Designing an antibody Fv against a BON domain-containing protein

The target is a BON domain-containing protein from Hyphomicrobiales, and the sequence used may be just one domain of it. The binding site spans a helical face, neighboring strands and loops near both ends of the chain.

Target sequence: MGALRHSIDQATAIQKDFEEAYANESGVVGIGISLNDKHDDLAINVQVSKQAIVQKLPKKFDGLDVVVDVVGAVRTF

Starting design: VH: EVQLQQSGAELVRPGASVKLSCKASGYGVTRYPIHWVKQTPVHGLEWIGAIRLNNGETVYNQKFKGKATLTADISSTTAYMELRSLTSEDSAVYFCISKKNGWILDYWGQGTTLTVSS VL: DIVMTQSPSSLAVSAGEKVTLSCKSSQSLLGRRKYIYDLAWYQQKPGLSPTLLIYWGLYRYSGVPDRFTGSGSGTDFTLTITSVQAEDLAVYYCKQDYDLLTFGGGTKLEIK

Predicted starting complex, target first:
Amino acid sequence: MGALRHSIDQATAIQKDFEEAYANESGVVGIGISLNDKHDDLAINVQVSKQAIVQKLPKKFDGLDVVVDVVGAVRTF
Amino acid sequence: EVQLQQSGAELVRPGASVKLSCKASGYGVTRYPIHWVKQTPVHGLEWIGAIRLNNGETVYNQKFKGKATLTADISSTTAYMELRSLTSEDSAVYFCISKKNGWILDYWGQGTTLTVSS
Amino acid sequence: DIVMTQSPSSLAVSAGEKVTLSCKSSQSLLGRRKYIYDLAWYQQKPGLSPTLLIYWGLYRYSGVPDRFTGSGSGTDFTLTITSVQAEDLAVYYCKQDYDLLTFGGGTKLEIK
């Protein structure tokens, strides 16, 4: 596997800060860690209920990309 | 850091019901679901179902519908699993699991041993 | 439901030997983020809760020794231990979370 620029421990710490800032944003239904779109690093992965919510989220946070999936009202189990 | 503390070992008679608990602590614990898993020597690890602490939404393995009922108390951040009509087949170690920070990391409780004995 | 099949069910090896454990799923575990698989490997030492070894099929979790390697793709996954240590005595489980959760039957590893 290729080298990622962040470790899972680093990404997890950044996710905690992201959650403090954005977890209560209307329409955010899940926050986790994924690969970024280039597959060269980890990313904050945000699941949202509607496409319009994407505009309320940053594209990067503390050095991680923020990647967004529109999932409607369904939450990940 | 997410931590799950499960209730203590239970010794119960066939036909009874038991309610097991799983108290979650740590940042953001109510955001993520609590899963329940049964472990026996014969079947290994079997997923029972999951519950979201923040709204009580559940999903069940079809095998355990009618056997297990999952509930939650958001104010105490505690998930519960009630097992009804107990038989010796229900004797197992039961684990609760929470995903730390989303989809990658799972945190396991210490397990609760249930013994159903006449 | 996604069925997870592990093999062998048990094995015993001498310390220092290489071990290969198999996990097969009844359907592809390729996640929505391509090049990851919704497959994890867990180690359960006697009397303890399972602990995460490998996530997304391929990535070692923090603190896991380099001798543990996840590989495979799609439906066929392998956990390799390149130099088994006495402390590796455990049951090893694979788990999918592509759709809900399903575990394999486990592989019991003993050290001769």
């Amino acid at each position: 596997m290729g080298a990622l620029r962040h470790s899972i421990d680093q990404a997890t710490a950044i996710q905690k800060d992201f959650e403090e800032a954005y977890a209560n944003e209307s329409g955010v239904v899940g926050i986790g860690i994924s690969l970024n779109d280039k597959h060269d690093d980890l990313a904050i992965n945000v699941q949202v209920s509607k496409q319009a919510i994407v505009q309320k989220l940053p594209k990067k946070f503390d050095g991680l990309d923020v990647v967004v999936d529109v999932v409607g009202a369904v939450r990940t189990f | 850091e997410v931590q799950l503390q499960q209730s203590g070992a239970e010794l119960v008679r066939p036909g009874a019901s038991v309610k097991l608990s799983c108290k979650a602590s740590g940042y953001g614990v109510t955001r993520y679901p609590i899963h329940w898993v049964k472990q026996t020597p014969v079947h290994g690890l079997e997923w029972i179902g999951a519950i979201r602490l923040n709204n009580g939404e559940t999903v069940y393995n079809q095998k355990f519908k009618g056997k297990a009922t999952l509930t939650a108390d958001i104010s105490s951040t505690t998930a519960y699993m009630e097992l009804r009509s107990l038989t010796s087949e229900d004797s197992a170690v039961y684990f609760c699991i929470s995903k730390k920070n989303g989809w990658i990391l799972d945190y396991w409780g210490q397990g609760t041993t249930l013994t159903v004995s006449s | 439901d996604i069925v997870m099949t592990q093999s062998p069910s048990s094995l015993a090896v001498s310390a220092g030997e290489k071990v290969t454990l198999s996990c097969k799923s009844s359907q592809s575990l390729l996640g929505r983020r391509k090049y990851i698989y919704d497959l994890a490997w867990y180690q359960q030492k006697p009397g303890l809760s399972p602990t995460l070894l490998i996530y997304w099929g391929l990535y070692r979790y923090s603190g896991v020794p380099d001798r543990f390697t996840g590989s495979g793709s799609g439906t066929d996954f392998t956990l390799t231990i390149t130099s088994v240590q006495a402390e590796d005595l455990a049951v090893y489980y694979c788990k999918q979370d592509y759709d809900l959760l399903t575990f394999g039957g486990g592989t019991k590893l003993e050290i001769k």

Residues are numbered sequentially along each chain, not by an antibody numbering scheme. Binder residues are marked heavy or light. All structures here are predictions, and every outcome is computed from their interfaces, not measured. Each variant is built on and compared with the baseline, the best design up to that point.

The first variant combines heavy Y27N, heavy L105R and light K34R. Heavy Y27 rests against target K16 and E20, heavy L105 grazes target T12, and light K34 brushes target L35 and H39. It scores below the baseline. Light R34 settles against target H39, but heavy N27 hardly reaches the helix and heavy R105 finds no lasting partner. Losing the broad tyrosine ring may be part of the cost.

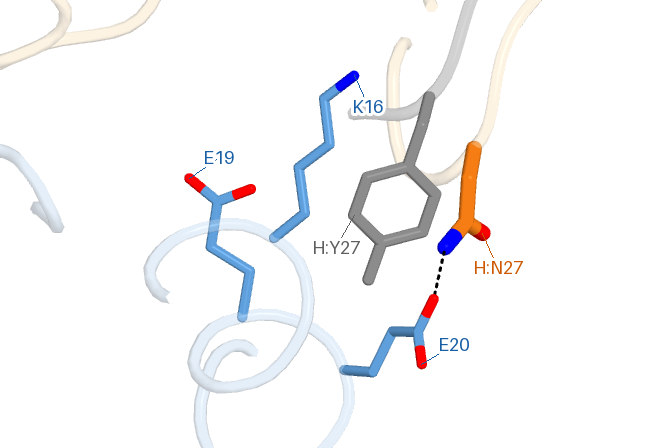
Heavy Y27N near target K16, E19 and E20, with the old side chain in gray, the new one in orange and target residues in blue. Here and below, any dashes link polar atoms that lie close in one sampled model; the text goes by what most predictions agree on, which may be fewer bonds.

Heavy R52I is paired with heavy K99Y. In CDR-H2, R52 hydrogen-bonds to the backbone of target R75 and T76 and lies against target F77, which heavy K99 only skims. Predicted binding is reduced. Heavy I52 keeps the F77 contact but cannot donate side-chain hydrogen bonds, and heavy Y99 makes no stable contact. Those bonds may be worth more than relieving the repulsion between heavy R52 and target R75.

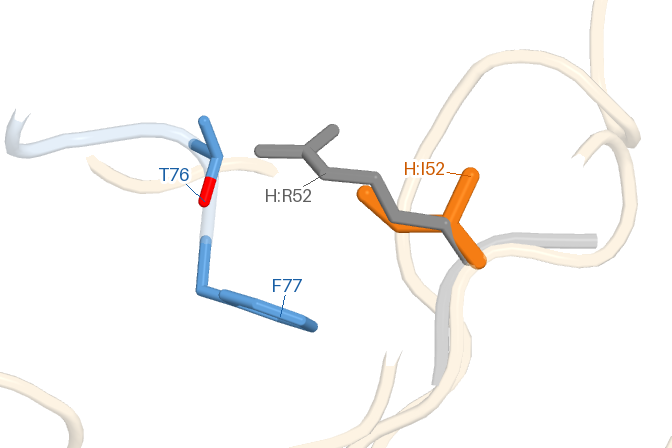
Heavy R52I beside target T76 and F77, with the old binder overlaid on the new pose.

Light R33T and Y35I both alter CDR-L1. Light R33 forms salt bridges with target D37 and D69 and touches target V67, while light Y35 leans on target H39. The result is a large predicted loss. The complex cannot be modelled with confidence, so the new contacts are unknown. Removing both a charge pairing and an aromatic contact plausibly leaves this loop poorly anchored.

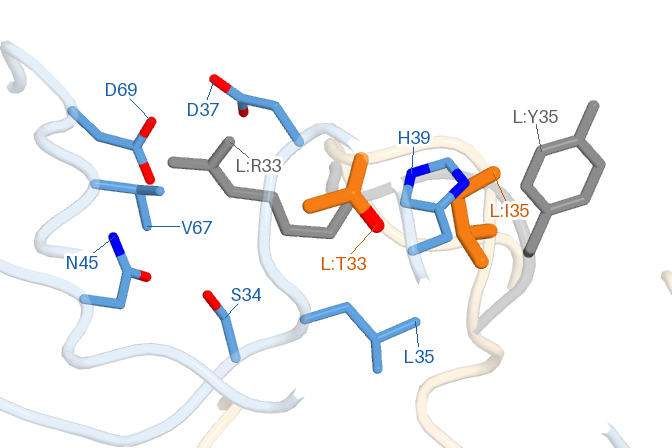
Light R33T and Y35I near target D37, H39, V67 and D69, with the variant overlaid on the earlier pose.

Light Y55W, in the framework, comes with light Y59I, in CDR-L2. Y55 just reaches target I8, and Y59 covers target M1 and L4. The calculation disfavors the pair. Light W55 gains contact with target I8 and L42, but light I59 retains only a trace of contact with M1, and the salt bridge from light R32 to target D69 disappears. These losses seem to outweigh what the larger ring adds.

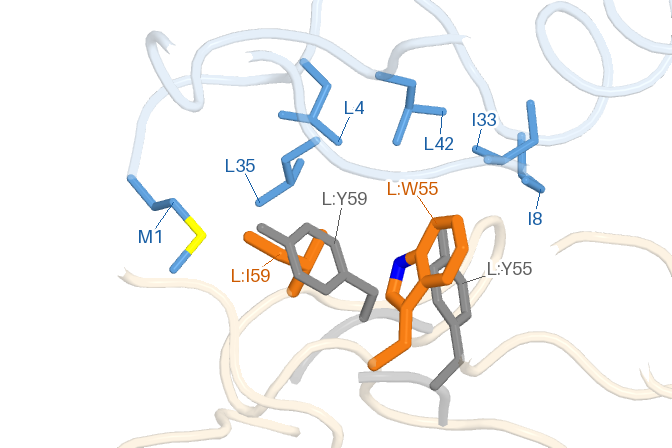
Light Y59I and Y55W among target M1, L4, I8 and L42.

Heavy N101G and light W56E replace a residue lying against target Q15 and a ring nestled among target I33, S34, L35 and L42. This variant scores below the baseline. Heavy G101 only skims target I31 and G32, light E56 scarcely meets target L35, and the light R32 salt bridge is again lost. A carboxylate is probably a poor substitute for tryptophan on so hydrophobic a patch, though the glycine may also contribute.

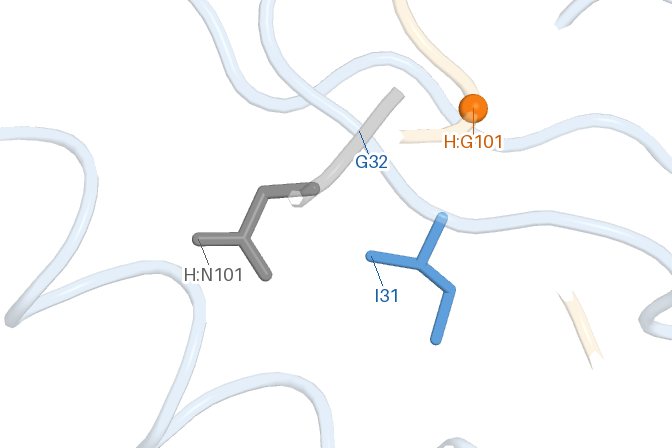
Heavy N101G near target I31 and G32, with the old binder overlaid on the new pose.

Heavy G102N is tested with light D38N. In CDR-H3, G102 sits loosely by target I31 and G32, while light D38 has no regular partner. The pair gives a predicted gain and becomes the baseline. Heavy N102 hydrogen-bonds to target T12, lies against target I33 and forms a backbone-to-backbone hydrogen bond with it. Heavy R31 also gains a salt bridge to target E19. Linking helix and strand through the asparagine is the likeliest explanation, although light N38, still out of contact, could help indirectly.

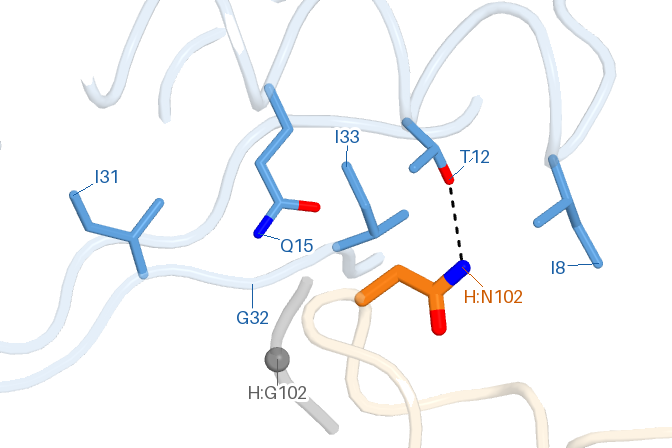
Heavy G102N among target T12, Q15, I31, G32 and I33.

Heavy E57K and T58V change CDR-H2, where E57 lies against target F77 and T58 grazes it. Predicted binding is reduced. Heavy K57 only brushes target T76 and F77, heavy V58 loses contact, and the light R32 salt bridge drops out. A looser fit around F77 is a possible cause.

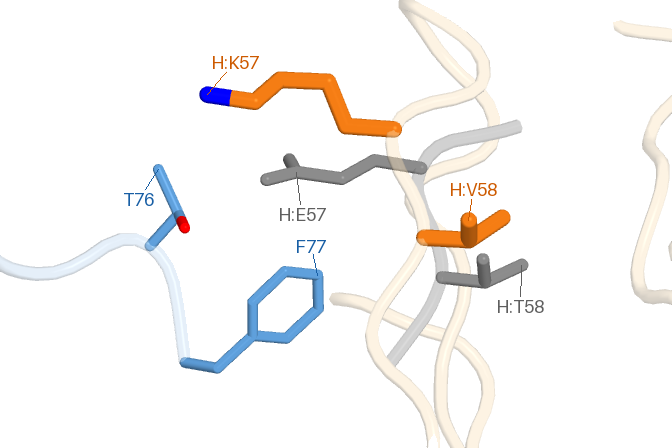
Heavy E57K and T58V beside target T76 and F77.

Another variant carries heavy T58F, light Y55F and light L58S. In the baseline, heavy T58 is at the edge of target F77, light Y55 meets target I8, and light L58 meets target M1. Predicted binding is essentially unchanged, and the baseline stays. Heavy F58 remains marginal, light F55 keeps the I8 contact, and light S58 lets go of M1. Neither the tyrosine hydroxyl nor the leucine contact appears essential, unless the effects cancel.

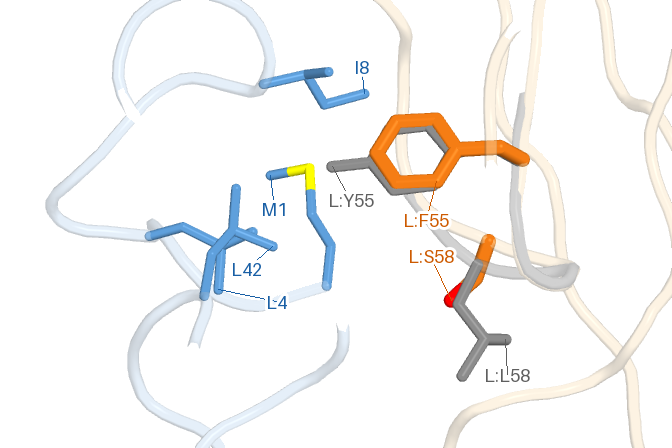
Light Y55F and L58S near target M1, L4, I8 and L42.

Light Y35I returns, now with light L58P. Both original residues touch target M1, and Y35 also rests on target H39. The variant scores far below the baseline. Light I35 contacts target L35 and H39 and light P58 barely reaches M1, but the pose shifts and heavy N102 loses its hydrogen bonds to target T12 and I33. Both variants containing Y35I show large predicted losses, which suggests that the tyrosine helps position the binder, though proline could also distort CDR-L2.

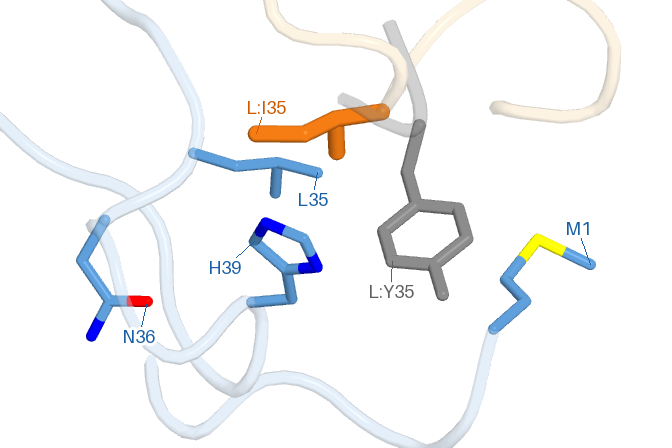
Light Y35I near target M1, L35, N36 and H39.

Heavy N55D, N102G and W103F are made together. N55 is out of contact, N102 bonds to target T12 and I33, and W103 spreads over target G30, I31, G32, N45 and Q47. The calculation strongly disfavors this set. Heavy D55 and G102 have no stable contacts, and heavy F103 no longer reaches target G30 or N45. CDR-H3 loses hydrogen bonds and covered surface at once, which probably accounts for much of the drop.

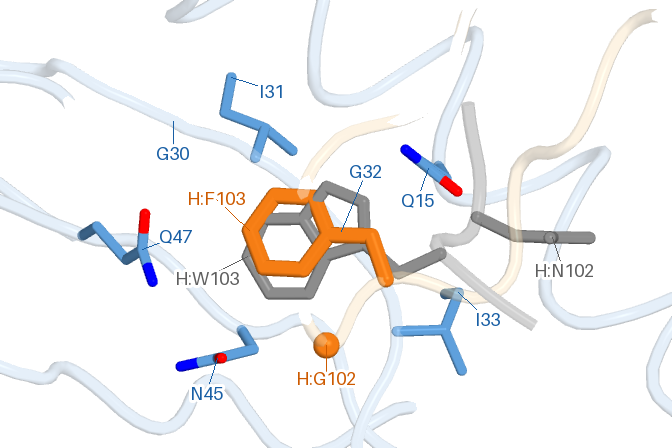
Heavy W103F and N102G by target G30, I31, G32, I33, N45 and Q47.

Heavy N101Q, heavy L105Q and light I36Q each introduce glutamine. Heavy N101 has a backbone hydrogen bond with target Q15, heavy L105 touches target I8, and light I36 lies along target S34 and L35. Predicted binding is improved, and all three mutations are carried forward. Heavy Q101 keeps the Q15 bond, while heavy Q105 has less contact with I8. Light Q36 stays against S34 and adds a hydrogen bond to the backbone of target L35. That bond, which an isoleucine side chain cannot make, is a plausible source of the gain.

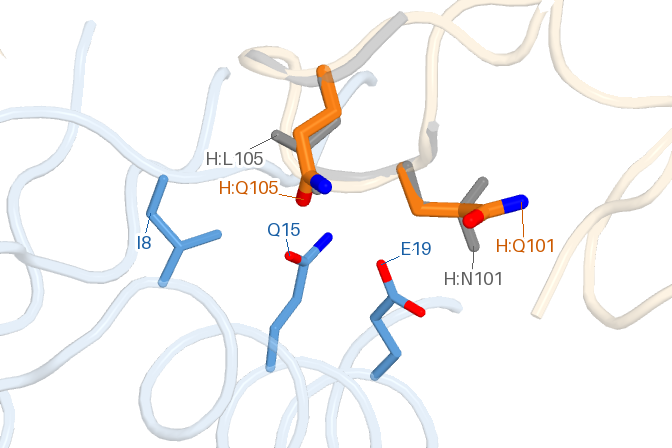
Heavy N101Q and L105Q near target I8, Q15 and E19.

Heavy K99P is combined with light Y61D. Heavy K99 has no consistent contact at this stage, and light Y61 lies against target I8. The variant scores above the baseline and replaces it. Heavy P99 stays off the target and light D61 only grazes I8, but heavy Q105 closes in on I8 and light S62 regains a hydrogen bond to target D9. The mutated residues' own contacts do not explain the gain; proline may help set the shape of CDR-H3.

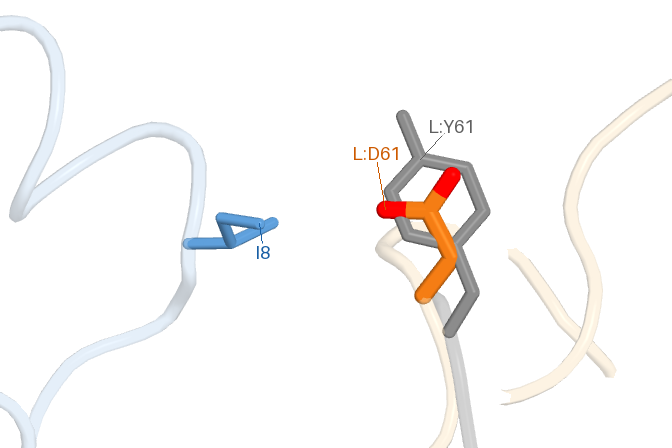
Light Y61D beside target I8.

Heavy R31K and I104L are both conservative. R31 is now only lightly in touch with target E19, while I104 fits against target I8 and I33. The outcome is a predicted loss. Heavy K31 has no steady partner, and heavy L104 touches the same residues as isoleucine. The contacts say little about why, though side-chain shape at heavy 104 may matter.

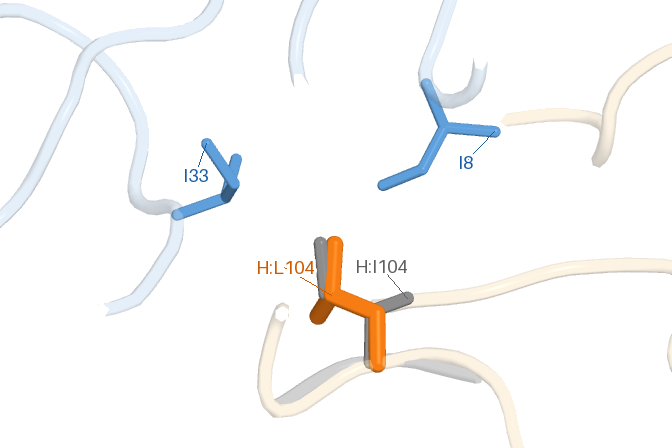
Heavy I104L against target I8 and I33.

Heavy N102T and I104V come with light R60W. Heavy N102 links target T12 and I33, heavy I104 meets target I8 and I33, and light R60 skims target M1. Predicted binding is greatly reduced. Heavy T102 keeps the backbone bond to I33 but loses the hydrogen bond to T12, and the shorter heavy V104 no longer reaches I33. Light W60 touches target G2, and the bond from light S62 to target D9 is lost. The pattern suggests a close fit between CDR-H3 and the target that smaller side chains fail to reproduce.

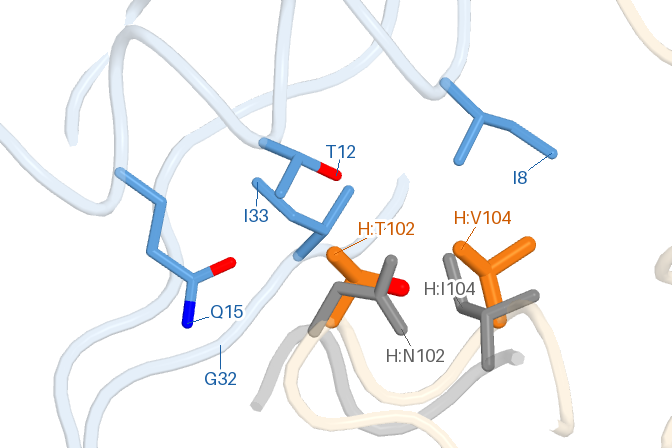
Heavy N102T and I104V near target I8, T12 and I33.

Heavy P33T and light D61R replace a proline resting on target F77 and an aspartate at the fringe of target I8. The variant scores about level with the baseline, which is retained. Heavy T33 preserves the F77 contact, and light R61 has no lasting one. Light S62 loses its bond to target D9, while light R33 gains one to the backbone of target L35. A negative charge at light 61 therefore seems unnecessary.

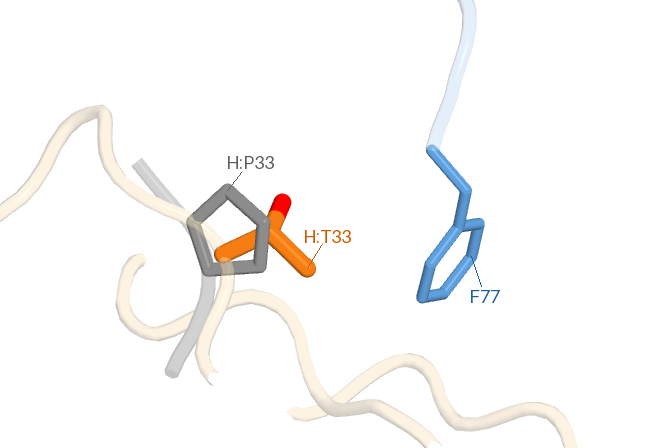
Heavy P33T beside target F77.

Heavy E57W, heavy W103M and light Y59M are tried together. Heavy E57 contacts target F77, heavy W103 covers the strands around target G32, and light Y59 touches target L4 and L35. This set is strongly disfavored by the calculation. Heavy W57 hardly meets F77 despite its size, heavy M103 only brushes target I31, and light M59 keeps just L4. Losing the flat indole over the strands is probably the main cost.

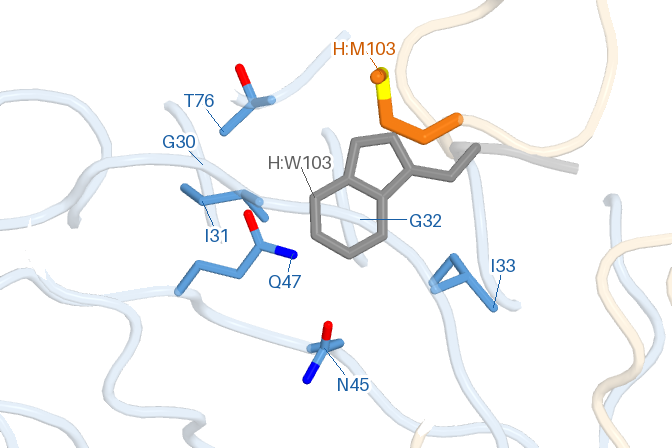
Heavy W103M by target G30, I31, G32, N45 and Q47.

The best design overall is the baseline reached with heavy K99P and light Y61D. It also carries heavy N101Q, G102N and L105Q and light I36Q and D38N. It scores far above the starting design, and its interface is predicted with confidence.

Final design: VH: EVQLQQSGAELVRPGASVKLSCKASGYGVTRYPIHWVKQTPVHGLEWIGAIRLNNGETVYNQKFKGKATLTADISSTTAYMELRSLTSEDSAVYFCISPKQNWIQDYWGQGTTLTVSS VL: DIVMTQSPSSLAVSAGEKVTLSCKSSQSLLGRRKYQYNLAWYQQKPGLSPTLLIYWGLYRDSGVPDRFTGSGSGTDFTLTITSVQAEDLAVYYCKQDYDLLTFGGGTKLEIK

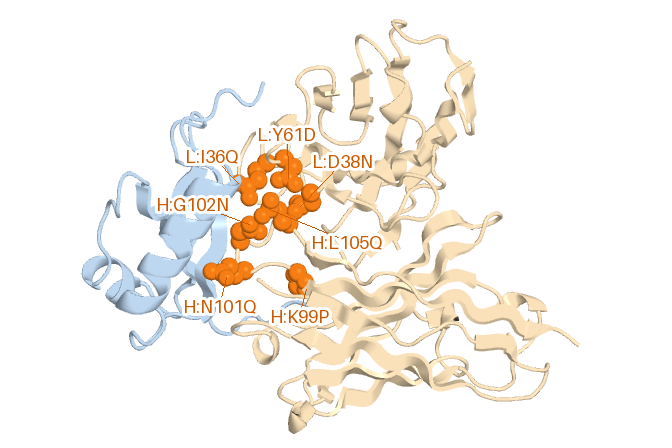
The final complex, with the target in pale blue, the binder in pale orange and side chains that differ from the start as orange spheres.

Every variant changes several residues, so preferences at single positions are inferences. At the center of the site, the predictions favor asparagine at heavy 102 to link target T12 and I33, tryptophan at heavy 103 over the glycine-rich strand, and isoleucine at heavy 104 against target I8 and I33. Around target F77 they favor keeping heavy E57, along with heavy R52 for hydrogen bonding to the nearby backbone.

On the light chain, the predictions favor arginines at 32 and 33 facing target D69, tyrosine at 35 against target H39, and glutamine at 36 bonding to the backbone of target L35. Aromatic side chains at light 56 and 59 suit the hydrophobic surface around target L4, L35 and L42. Heavy 33 and light 61 appear more tolerant. The calculation argues against shrinking the aromatic anchors, putting a charge at light 56, or giving up the hydrogen bonds and salt bridges to the target's backbone, T12 and D69.